User: A histidine on a helix lies in the site where this nanobody meets a bacterial plasmid maintenance system killer protein. The sequences follow.

Target: MIINFKCKETEKVFKGEHSKKFSPDVAKTGKRKLDMLHASYKEQDLRVPPANRFEKLQGDLKGFYSIRINDQFRLIFQFRDGNAYNAYIDDYHK

Starting nanobody: QVQLVESGGGLVQAGGTLKLSCAASGSVSIIEGAAWYRQAPGKQRELVASILRDGFKFYADSVKGRFTISKDNAENTLYLRMNSLKPEDTAVYYCKAVQDEGNRVVDYWGQGTQVTVSS

Here is the predicted structure of the unmutated complex.
């Protein structure tokens, strides 16, 4: 279950509200990924489908995970004991 | 000490209605966030519905349009009204409360209530 968000625009996407920050395509896919994250009970639920490109992050983002929205954006979050924290959509183009 | 108590489960025919309640007591509150989960025999526990502090409601696709989550902050009680029940809804239903205790978030779970839907 998603407990909180790092940014307000990601929260708008989850609630189905209009976001000026994200394109309609990013918001549509982002909402689908946020709904899946909210419904997830354990880490293994996020590994399927493989297109999620589920990744445990390192360094300054230790304790964070990411799943793919598209080639440019990822959903980033902490995940602990069936809950997601500090969820945000970010430009992962590097 | 039991901190979350589910009630209102039972046996009902397909197409029927049930209302589940989850009473929170002691230091446990449903204000910050609460949810209903269910677990059918041989299946994993799944989220059914959730309600956030600001009243935003989420429903699993399998129950959208049939189930309604609500809460009463003054009574510290979470509800699930289940309409148009199907045999597939047969499960143990669990209440969950989430508390932000400042430096960590803590989950509390009820013991569950059985819902059985016969055809």
């Amino acid at each position: 279950m998603i407990i909180n968000f790092k940014c307000k625009e990601t929260e708008k996407v989850f609630k189905g509200e209009h976001s000026k920050k994200f394109s309609p395509d990013v918001a549509k896919t982002g909402k689908r990924k946020l709904d899946m994250l909210h419904a997830s009970y354990k880490e293994q639920d996020l590994r399927v489908p493989p297109a999620n490109r589920f990744e445990k992050l390192q360094g300054d983002l230790k304790g964070f995970y990411s799943i793919r929205i598209n080639d440019q954006f990822r959903l980033i979050f902490q995940f602990r004991d069936g809950n997601a924290y500090n969820a945000y959509i970010d430009d992962y183009h590097k | 000490q039991v901190q979350l108590v589910e009630s209102g489960g039972g046996l009902v025919q397909a197409g029927g209605t049930l209302k589940l309640s989850c009473a929170a007591s002691g230091s446990v509150s449903i204000i910050e966030g609460a949810a209903w989960y269910r677990q059918a025999p041989g299946k994993q526990r799944e989220l059914v519905a959730s309600i956030l502090r600001d009243g935003f409601k989420f429903y699993a696709d399998s129950v959208k349009g049939r189930f309604t989550i609500s809460k009463d902050n003054a009574e510290n009680t979470l509800y699930l009204r289940m309409n148009s029940l199907k045999p597939e809804d047969t499960a143990v239903y669990y209440c969950k409360a989430v508390q932000d205790e400042g430096n960590r978030v803590v989950d509390y779970w009820g013991q569950g209530t059985q819902v059985t839907v016969s055809s």

What surrounds that histidine?

Expert: The target's His38 has the nanobody's Leu47, Ser50 and Phe58 against it. CDR2 also reaches the target's helical Phe14 and Lys15, CDR3 meets Ile3, Asn83 and Tyr85, and the framework covers Tyr41. Every structure and binding effect here is computed, with no experimental measurement behind it. Numbering runs sequentially along each chain rather than by an antibody scheme, and all mutations are in the nanobody.

User: The first round changes Phe58 to Gln in CDR2, where the ring rests against the target's Phe14, Asp35 and His38. What happens?

Expert: The variant ranks lower. Gln58 keeps Phe14 and hydrogen-bonds to Asp35 but loses His38, so the new bond apparently cannot replace the ring's packing.

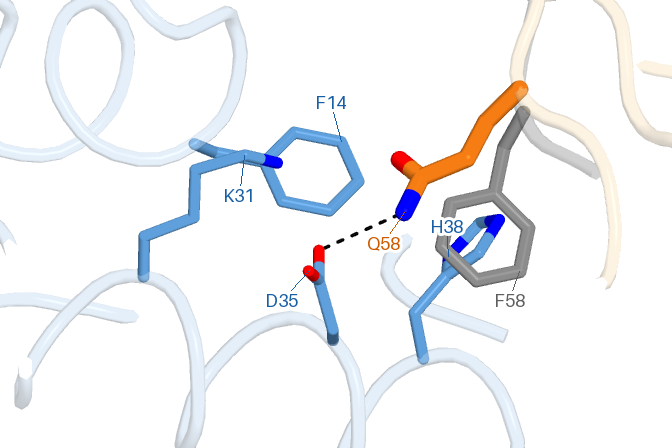
Phe58 to Gln, with the old side chain gray, the new one orange, and the target's Phe14, Lys31, Asp35 and His38 blue. Only one of the repeated predictions is pictured each time, with dashes for its possible hydrogen bonds; only those that persist from model to model count as bonds in the text.

User: What about Phe56 to Asp in CDR2, with Val105 to Phe and Asp107 to Tyr in CDR3? On the target, Phe56 touches Phe14 and Lys15, Val105 touches Ile3 and Tyr85, and Asp107 hydrogen-bonds to Asn83.

Expert: That is a large predicted loss. No reliable binding arrangement emerges, and the three mutations cannot be judged separately here.

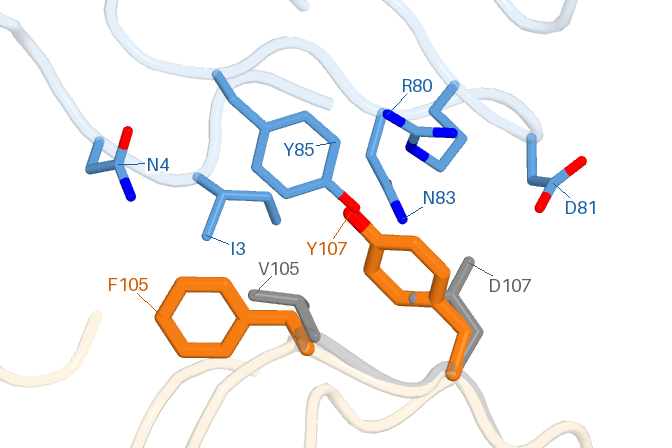
Val105 to Phe and Asp107 to Tyr, laid onto the earlier design's pose near the target's Ile3, Asn83 and Tyr85.

User: Next come Asp54 to Arg, Lys96 to Ser and Val105 to Leu. Asp54 forms a salt bridge with the target's Lys15 near the like-charged Glu11, Lys96 hydrogen-bonds to its Asn83, and Val105 meets its Ile3 and Tyr85.

Expert: The set is predicted to be very damaging, and the nanobody's placement becomes uncertain. Giving up both polar links might contribute, but neither change is isolated.

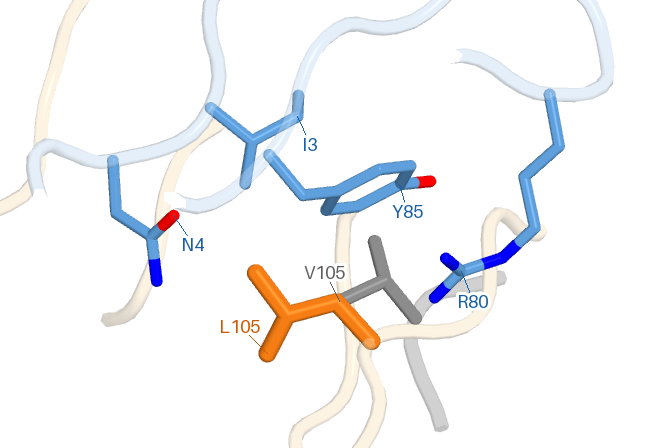
Val105 to Leu beside the target's Ile3, Asn4, Arg80 and Tyr85.

User: How does Phe56 to Gly fare, removing the ring that lies against the target's Phe14 and Lys15?

Expert: It ranks far lower, with no dependable docking. Glycine offers no side chain to cover those residues and may also loosen the loop.

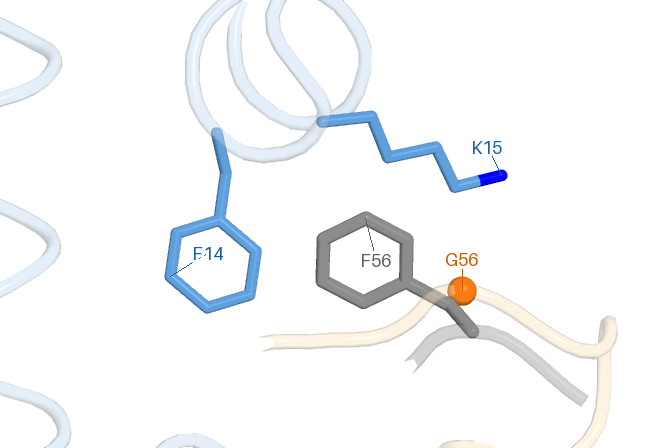
Phe56 to Gly near the target's Phe14 and Lys15.

User: And Phe56 to Asp alone, at that same contact?

Expert: The predicted effect is strongly negative, and the complex is again unresolved. Aspartate could in principle pair with the target's Lys15, but nonpolar surface seems to matter more. This mutation could by itself account for the second round's result.

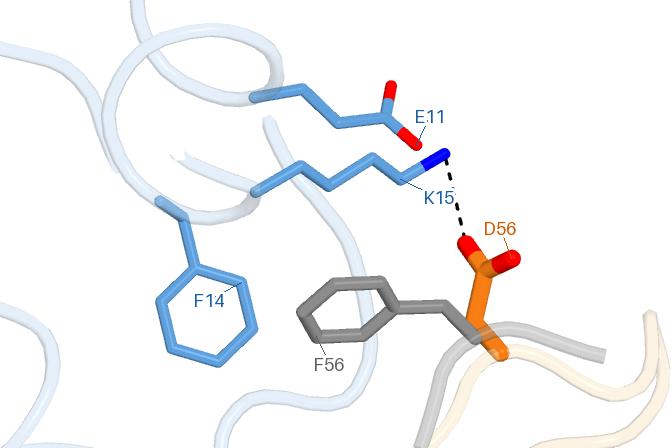
Phe56 to Asp with the target's Glu11, Phe14 and Lys15.

User: Leu52 in CDR2 only grazes the target's Ile2. What does Leu52 to Phe do?

Expert: It brings a predicted gain and becomes the running best. Phe52 reaches the target's Phe14 and His38, plausibly filling space that leucine leaves unused.

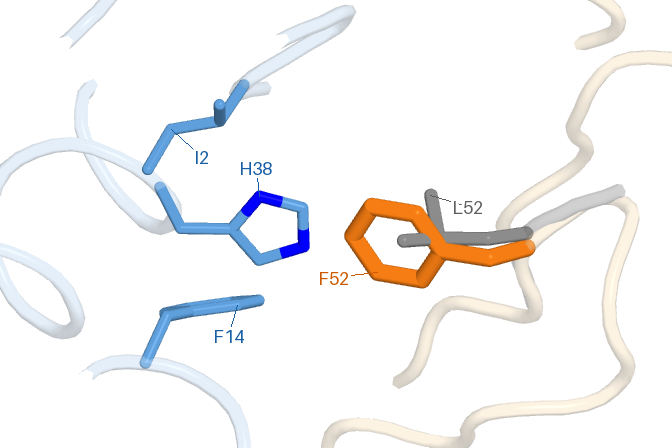
Leu52 to Phe among the target's Ile2, Phe14 and His38.

User: With Phe52 in place, what of Phe58 to Ile, replacing the ring against the target's Phe14, Asp35 and His38?

Expert: Predicted affinity is much lower. Ile58 retains Phe14 and His38 but misses Asp35, and the nanobody's Phe56 slips off Phe14, although its Lys96 picks up the target's Met1. A branched side chain probably supports this cluster less well than a flat ring.

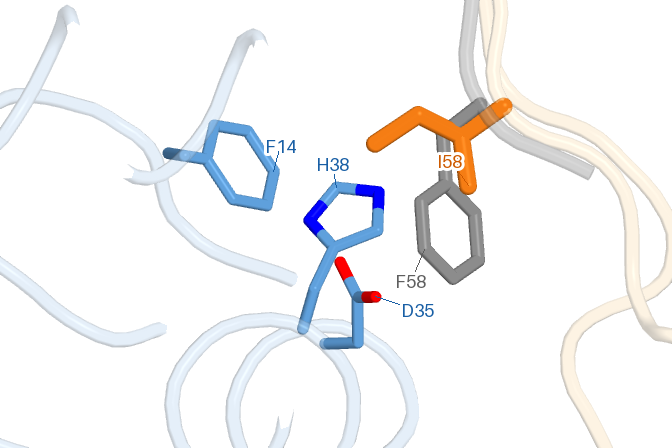
Phe58 to Ile beside the target's Phe14, Asp35 and His38.

User: Phe56 still touches the target's Phe14 and Lys15. How does Phe56 to Glu compare?

Expert: It ranks far below the running best and has no trustworthy placement. Even a longer acidic side chain seems unable to stand in for the ring.

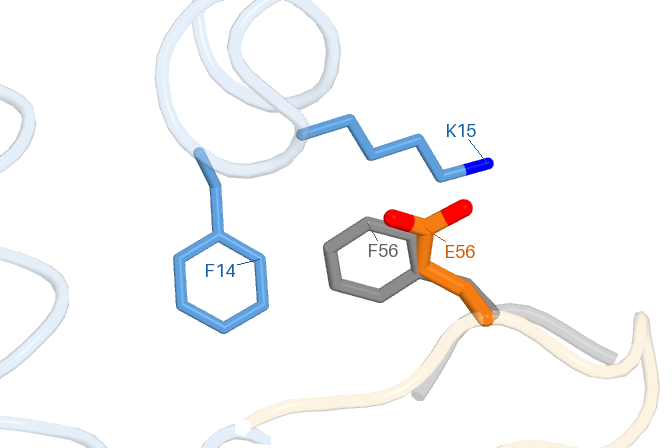
Phe56 to Glu near the target's Phe14 and Lys15.

User: And Phe56 to Asp at that contact, now that Phe52 is present?

Expert: Again the predicted loss is large and the docking uncertain. The added ring at 52 evidently does not make up for the one removed.

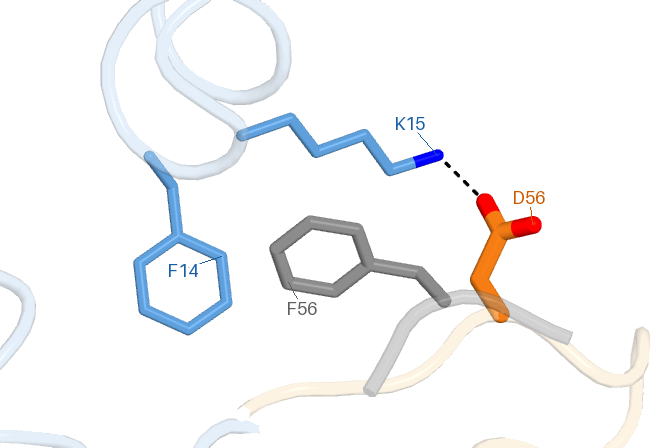
Phe56 to Asp next to the target's Phe14 and Lys15.

User: Another round combines Ala35 to Leu in CDR1, Phe52 to Val and Asp54 to Arg. Ala35 brushes the target's Met1, Phe52 meets its Phe14 and His38, and Asp54 pairs with its Lys15 near Glu11.

Expert: The predicted effect is strongly negative, with no clear binding arrangement. Crowding at Met1, reduced packing or repulsion from Lys15 could each contribute.

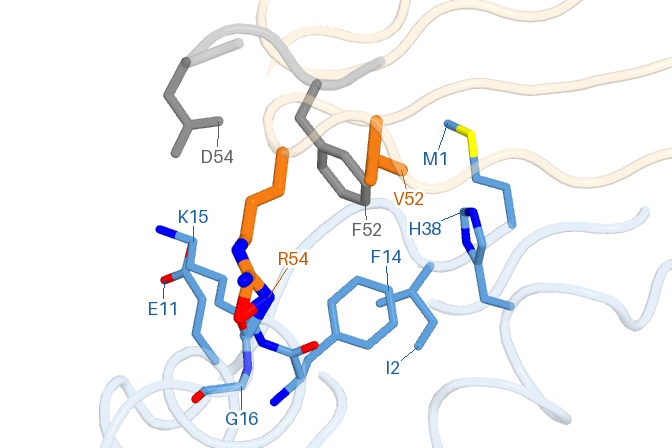
Phe52 to Val and Asp54 to Arg, with target residues including Glu11, Phe14, Lys15 and His38.

User: In the running best, Val105 touches just the target's Tyr85. What about Val105 to Phe alone?

Expert: This is predicted to be advantageous and is carried forward. Phe105 spans Ile3 and Tyr85, likely covering that hydrophobic patch more fully, while the framework's Gln44 gains the target's Tyr41 and Lys42. The second round's combination thus contained a mutation that can help.

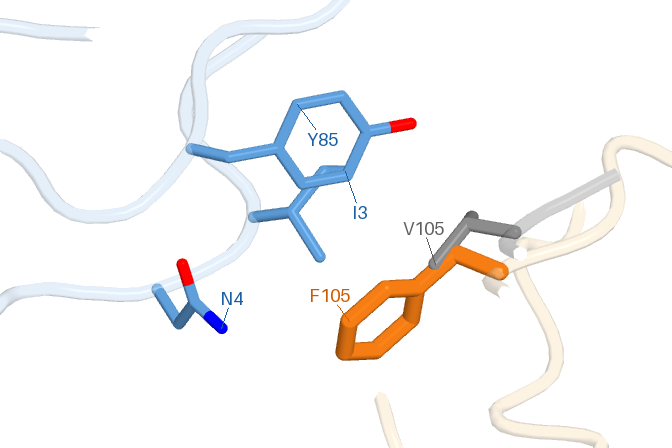
Val105 to Phe with the target's Ile3, Asn4 and Tyr85.

User: What does Phe58 to Tyr do, adding a hydroxyl to the ring against the target's Phe14, Asp35 and His38?

Expert: Predicted affinity is lower. Tyr58 keeps Asp35 and His38 but loses Phe14 and makes no hydrogen bond. The hydroxyl may shift the ring without earning anything in return.

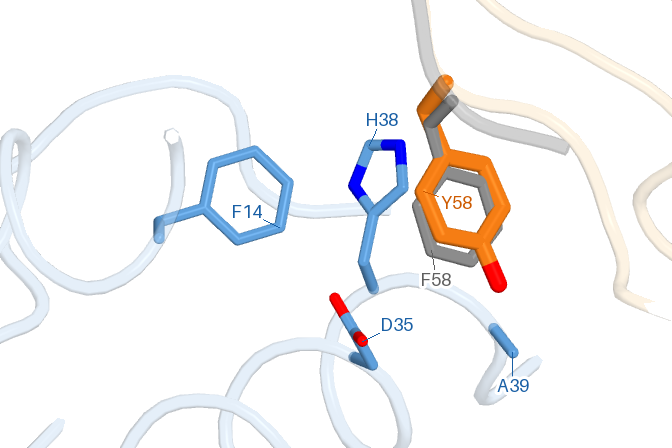
Phe58 to Tyr beside the target's Phe14, Asp35, His38 and Ala39.

User: Now take Gly33 to Val in CDR1, Phe56 to Tyr, and Asn103 to Gly in CDR3. Phe56 lies against the target's Phe14 and Lys15, while the other two make no lasting contact.

Expert: The combination ranks higher and becomes the running best. Val33 meets the target's Met1 and Ile3. Tyr56 keeps the old packing and hydrogen-bonds to Lys31 and the Phe14 backbone, while Gly103 stays out of contact. Elsewhere, Lys96 gains the target's Met1, Phe105 gains its Asn4, and Phe58 leaves its Phe14. No single mutation can take the credit.

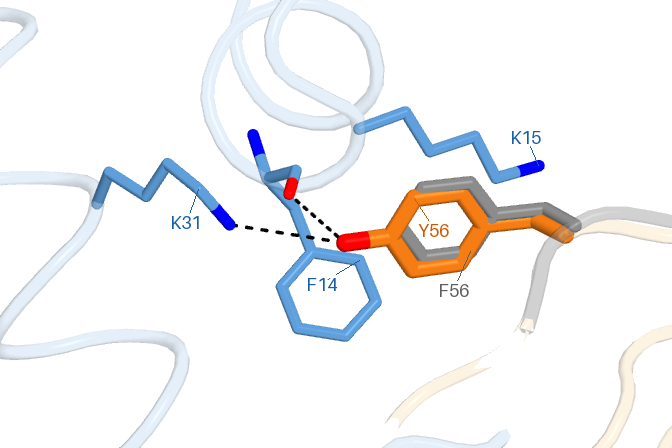
Phe56 to Tyr with the target's Phe14, Lys15 and Lys31.

User: What about Ser50 to Ala, Phe58 to Tyr and Phe105 to Trp? On the target, Ser50 hydrogen-bonds to His38, Phe58 touches Asp35 and His38, and Phe105 covers Ile3, Asn4 and Tyr85.

Expert: Together they rank far lower. Ala50 only skims Met1 and His38, Tyr58 loses Asp35, Trp105 loses Asn4, and the framework's Leu47 leaves the target's Ala39. A weaker hold around His38 is a plausible cause, though the mutations are not separated.

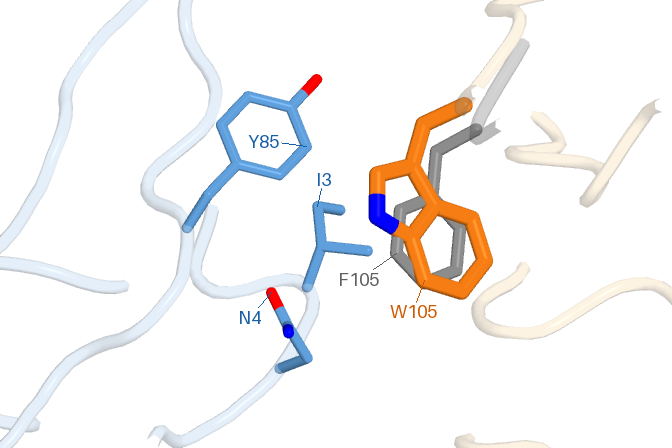
Phe105 to Trp near the target's Ile3, Asn4 and Tyr85.

User: Tyr56 lies against the target's Phe14 and Lys15 and bonds to Lys31 and the Phe14 backbone. What follows from reverting Tyr56 to Phe?

Expert: The reversal is predicted to be tolerated, with little change, so Tyr56 stays. The hydrogen bonds vanish, the packing remains, and the nanobody's Phe58 regains Phe14. The ring seems to be what counts, which suggests the earlier gain owes more to Val33, Gly103 or both.

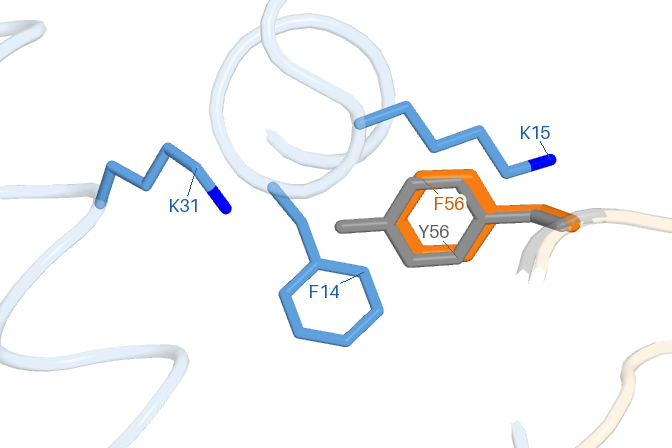
Tyr56 to Phe beside the target's Phe14, Lys15 and Lys31.

User: How do Val33 to Tyr, Phe105 to Met and Asp107 to His fare? Val33 touches the target's Met1 and Ile3, Phe105 its Ile3, Asn4 and Tyr85, and Asp107 bonds to its Asn83.

Expert: They give a large predicted loss. Tyr33 keeps its contacts and bonds to the Ile3 backbone, His107 trades Asn83 for Ile3 and a bond to Tyr85, and Met105 holds only Ile3. The nanobody's Ala35 and Leu47 also lose the target's Met1 and Ala39, respectively. Poorer packing may outweigh the new hydrogen bonds.

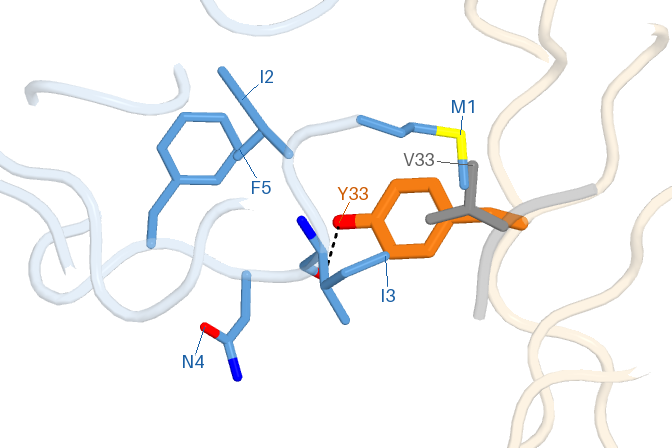
Val33 to Tyr along the target's Met1 through Phe5.

User: And Phe52 to Gln, where the ring meets the target's Phe14 and His38?

Expert: It ranks about level, and Phe52 is kept. Gln52 makes only glancing contact with the target's Phe5, Phe14 and Lys15. The contacts do not explain why this costs so little, but the ring is apparently dispensable in this design.

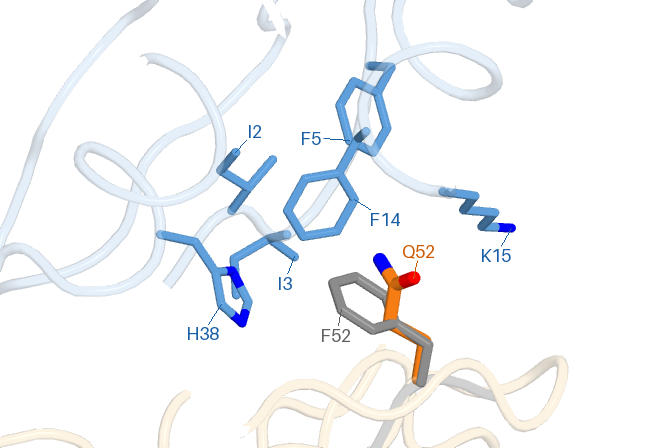
Phe52 to Gln with target residues including Phe5, Phe14, Lys15 and His38.

User: Asp107 hydrogen-bonds to the target's Asn83. What does Asp107 to Met do?

Expert: The predicted effect is neutral, leaving the running best unchanged. Met107 just brushes the target's Asp81 and Asn83, so the bond probably contributes little.

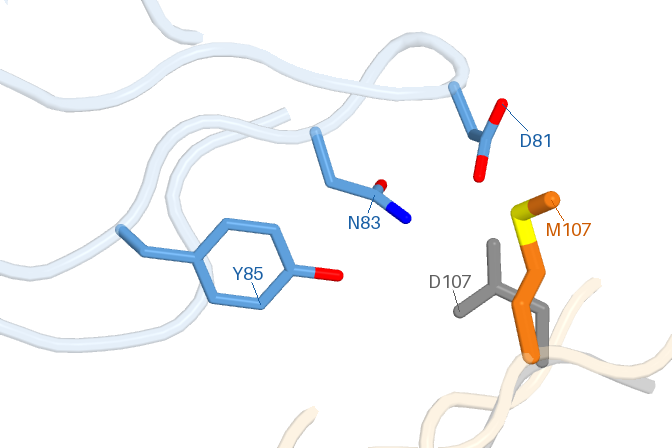
Asp107 to Met near the target's Asp81, Asn83 and Tyr85.

User: What of Val33 to Ile, at the contact with the target's Met1 and Ile3?

Expert: Predicted affinity is essentially unchanged, and Val33 remains. Ile33 keeps Met1 but loses Ile3, while the framework's Tyr37 gains Met1, perhaps an even trade.

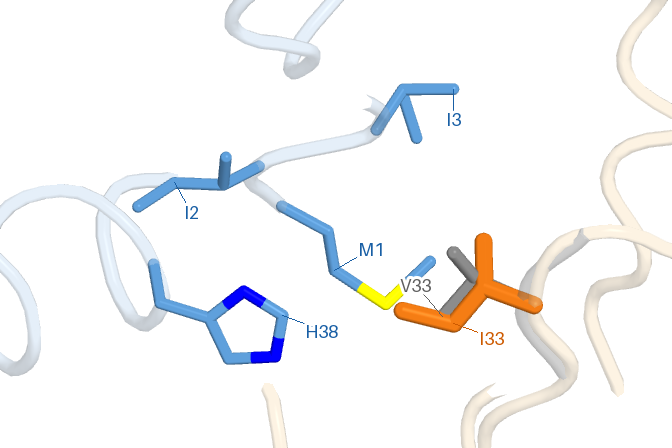
Val33 to Ile beside the target's Met1, Ile2, Ile3 and His38.

User: Which design is best overall?

Expert: The one carrying Gly33 to Val, Leu52 to Phe, Phe56 to Tyr, Asn103 to Gly and Val105 to Phe. It ranks far higher than the start, and its interface is predicted with confidence.

Final nanobody: QVQLVESGGGLVQAGGTLKLSCAASGSVSIIEVAAWYRQAPGKQRELVASIFRDGYKFYADSVKGRFTISKDNAENTLYLRMNSLKPEDTAVYYCKAVQDEGGRFVDYWGQGTQVTVSS

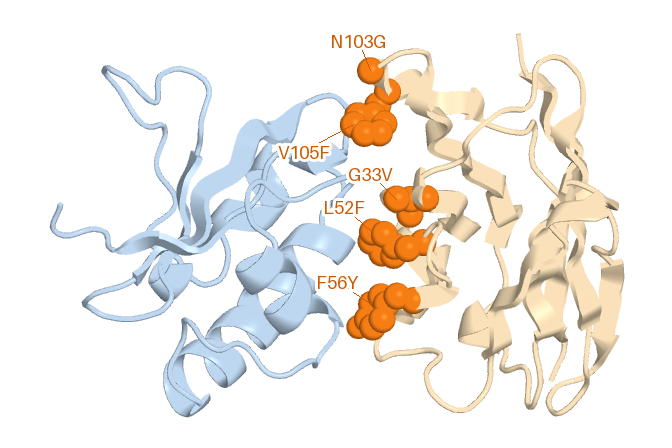
The whole final complex, with the target pale blue, the nanobody pale orange, and side chains that differ from the start as orange spheres.

User: So what does this target want from a binder?

Expert: The predictions favor aromatic packing over the target's helices. Nanobody position 56 needs a ring, Phe or Tyr, against the target's Phe14 and Lys15, and Gly, Asp and Glu should be avoided there. Position 58, by the target's Asp35 and His38, prefers Phe to Gln, Ile or Tyr. Phe at 52 improves on Leu, though Gln does about as well in the final design.

At the target's N-terminus, the predictions favor Phe over Val at nanobody position 105, spanning Ile3 and Tyr85, and accept Val or Ile at 33 against Met1. Position 107 tolerates Met in place of Asp. The nanobody's Ser50, Asp54 and Lys96 change only within losing combinations, so keeping them is prudent rather than shown to be necessary. Above all, avoid trading the rings at 56 and 58 for a possible hydrogen bond or salt bridge.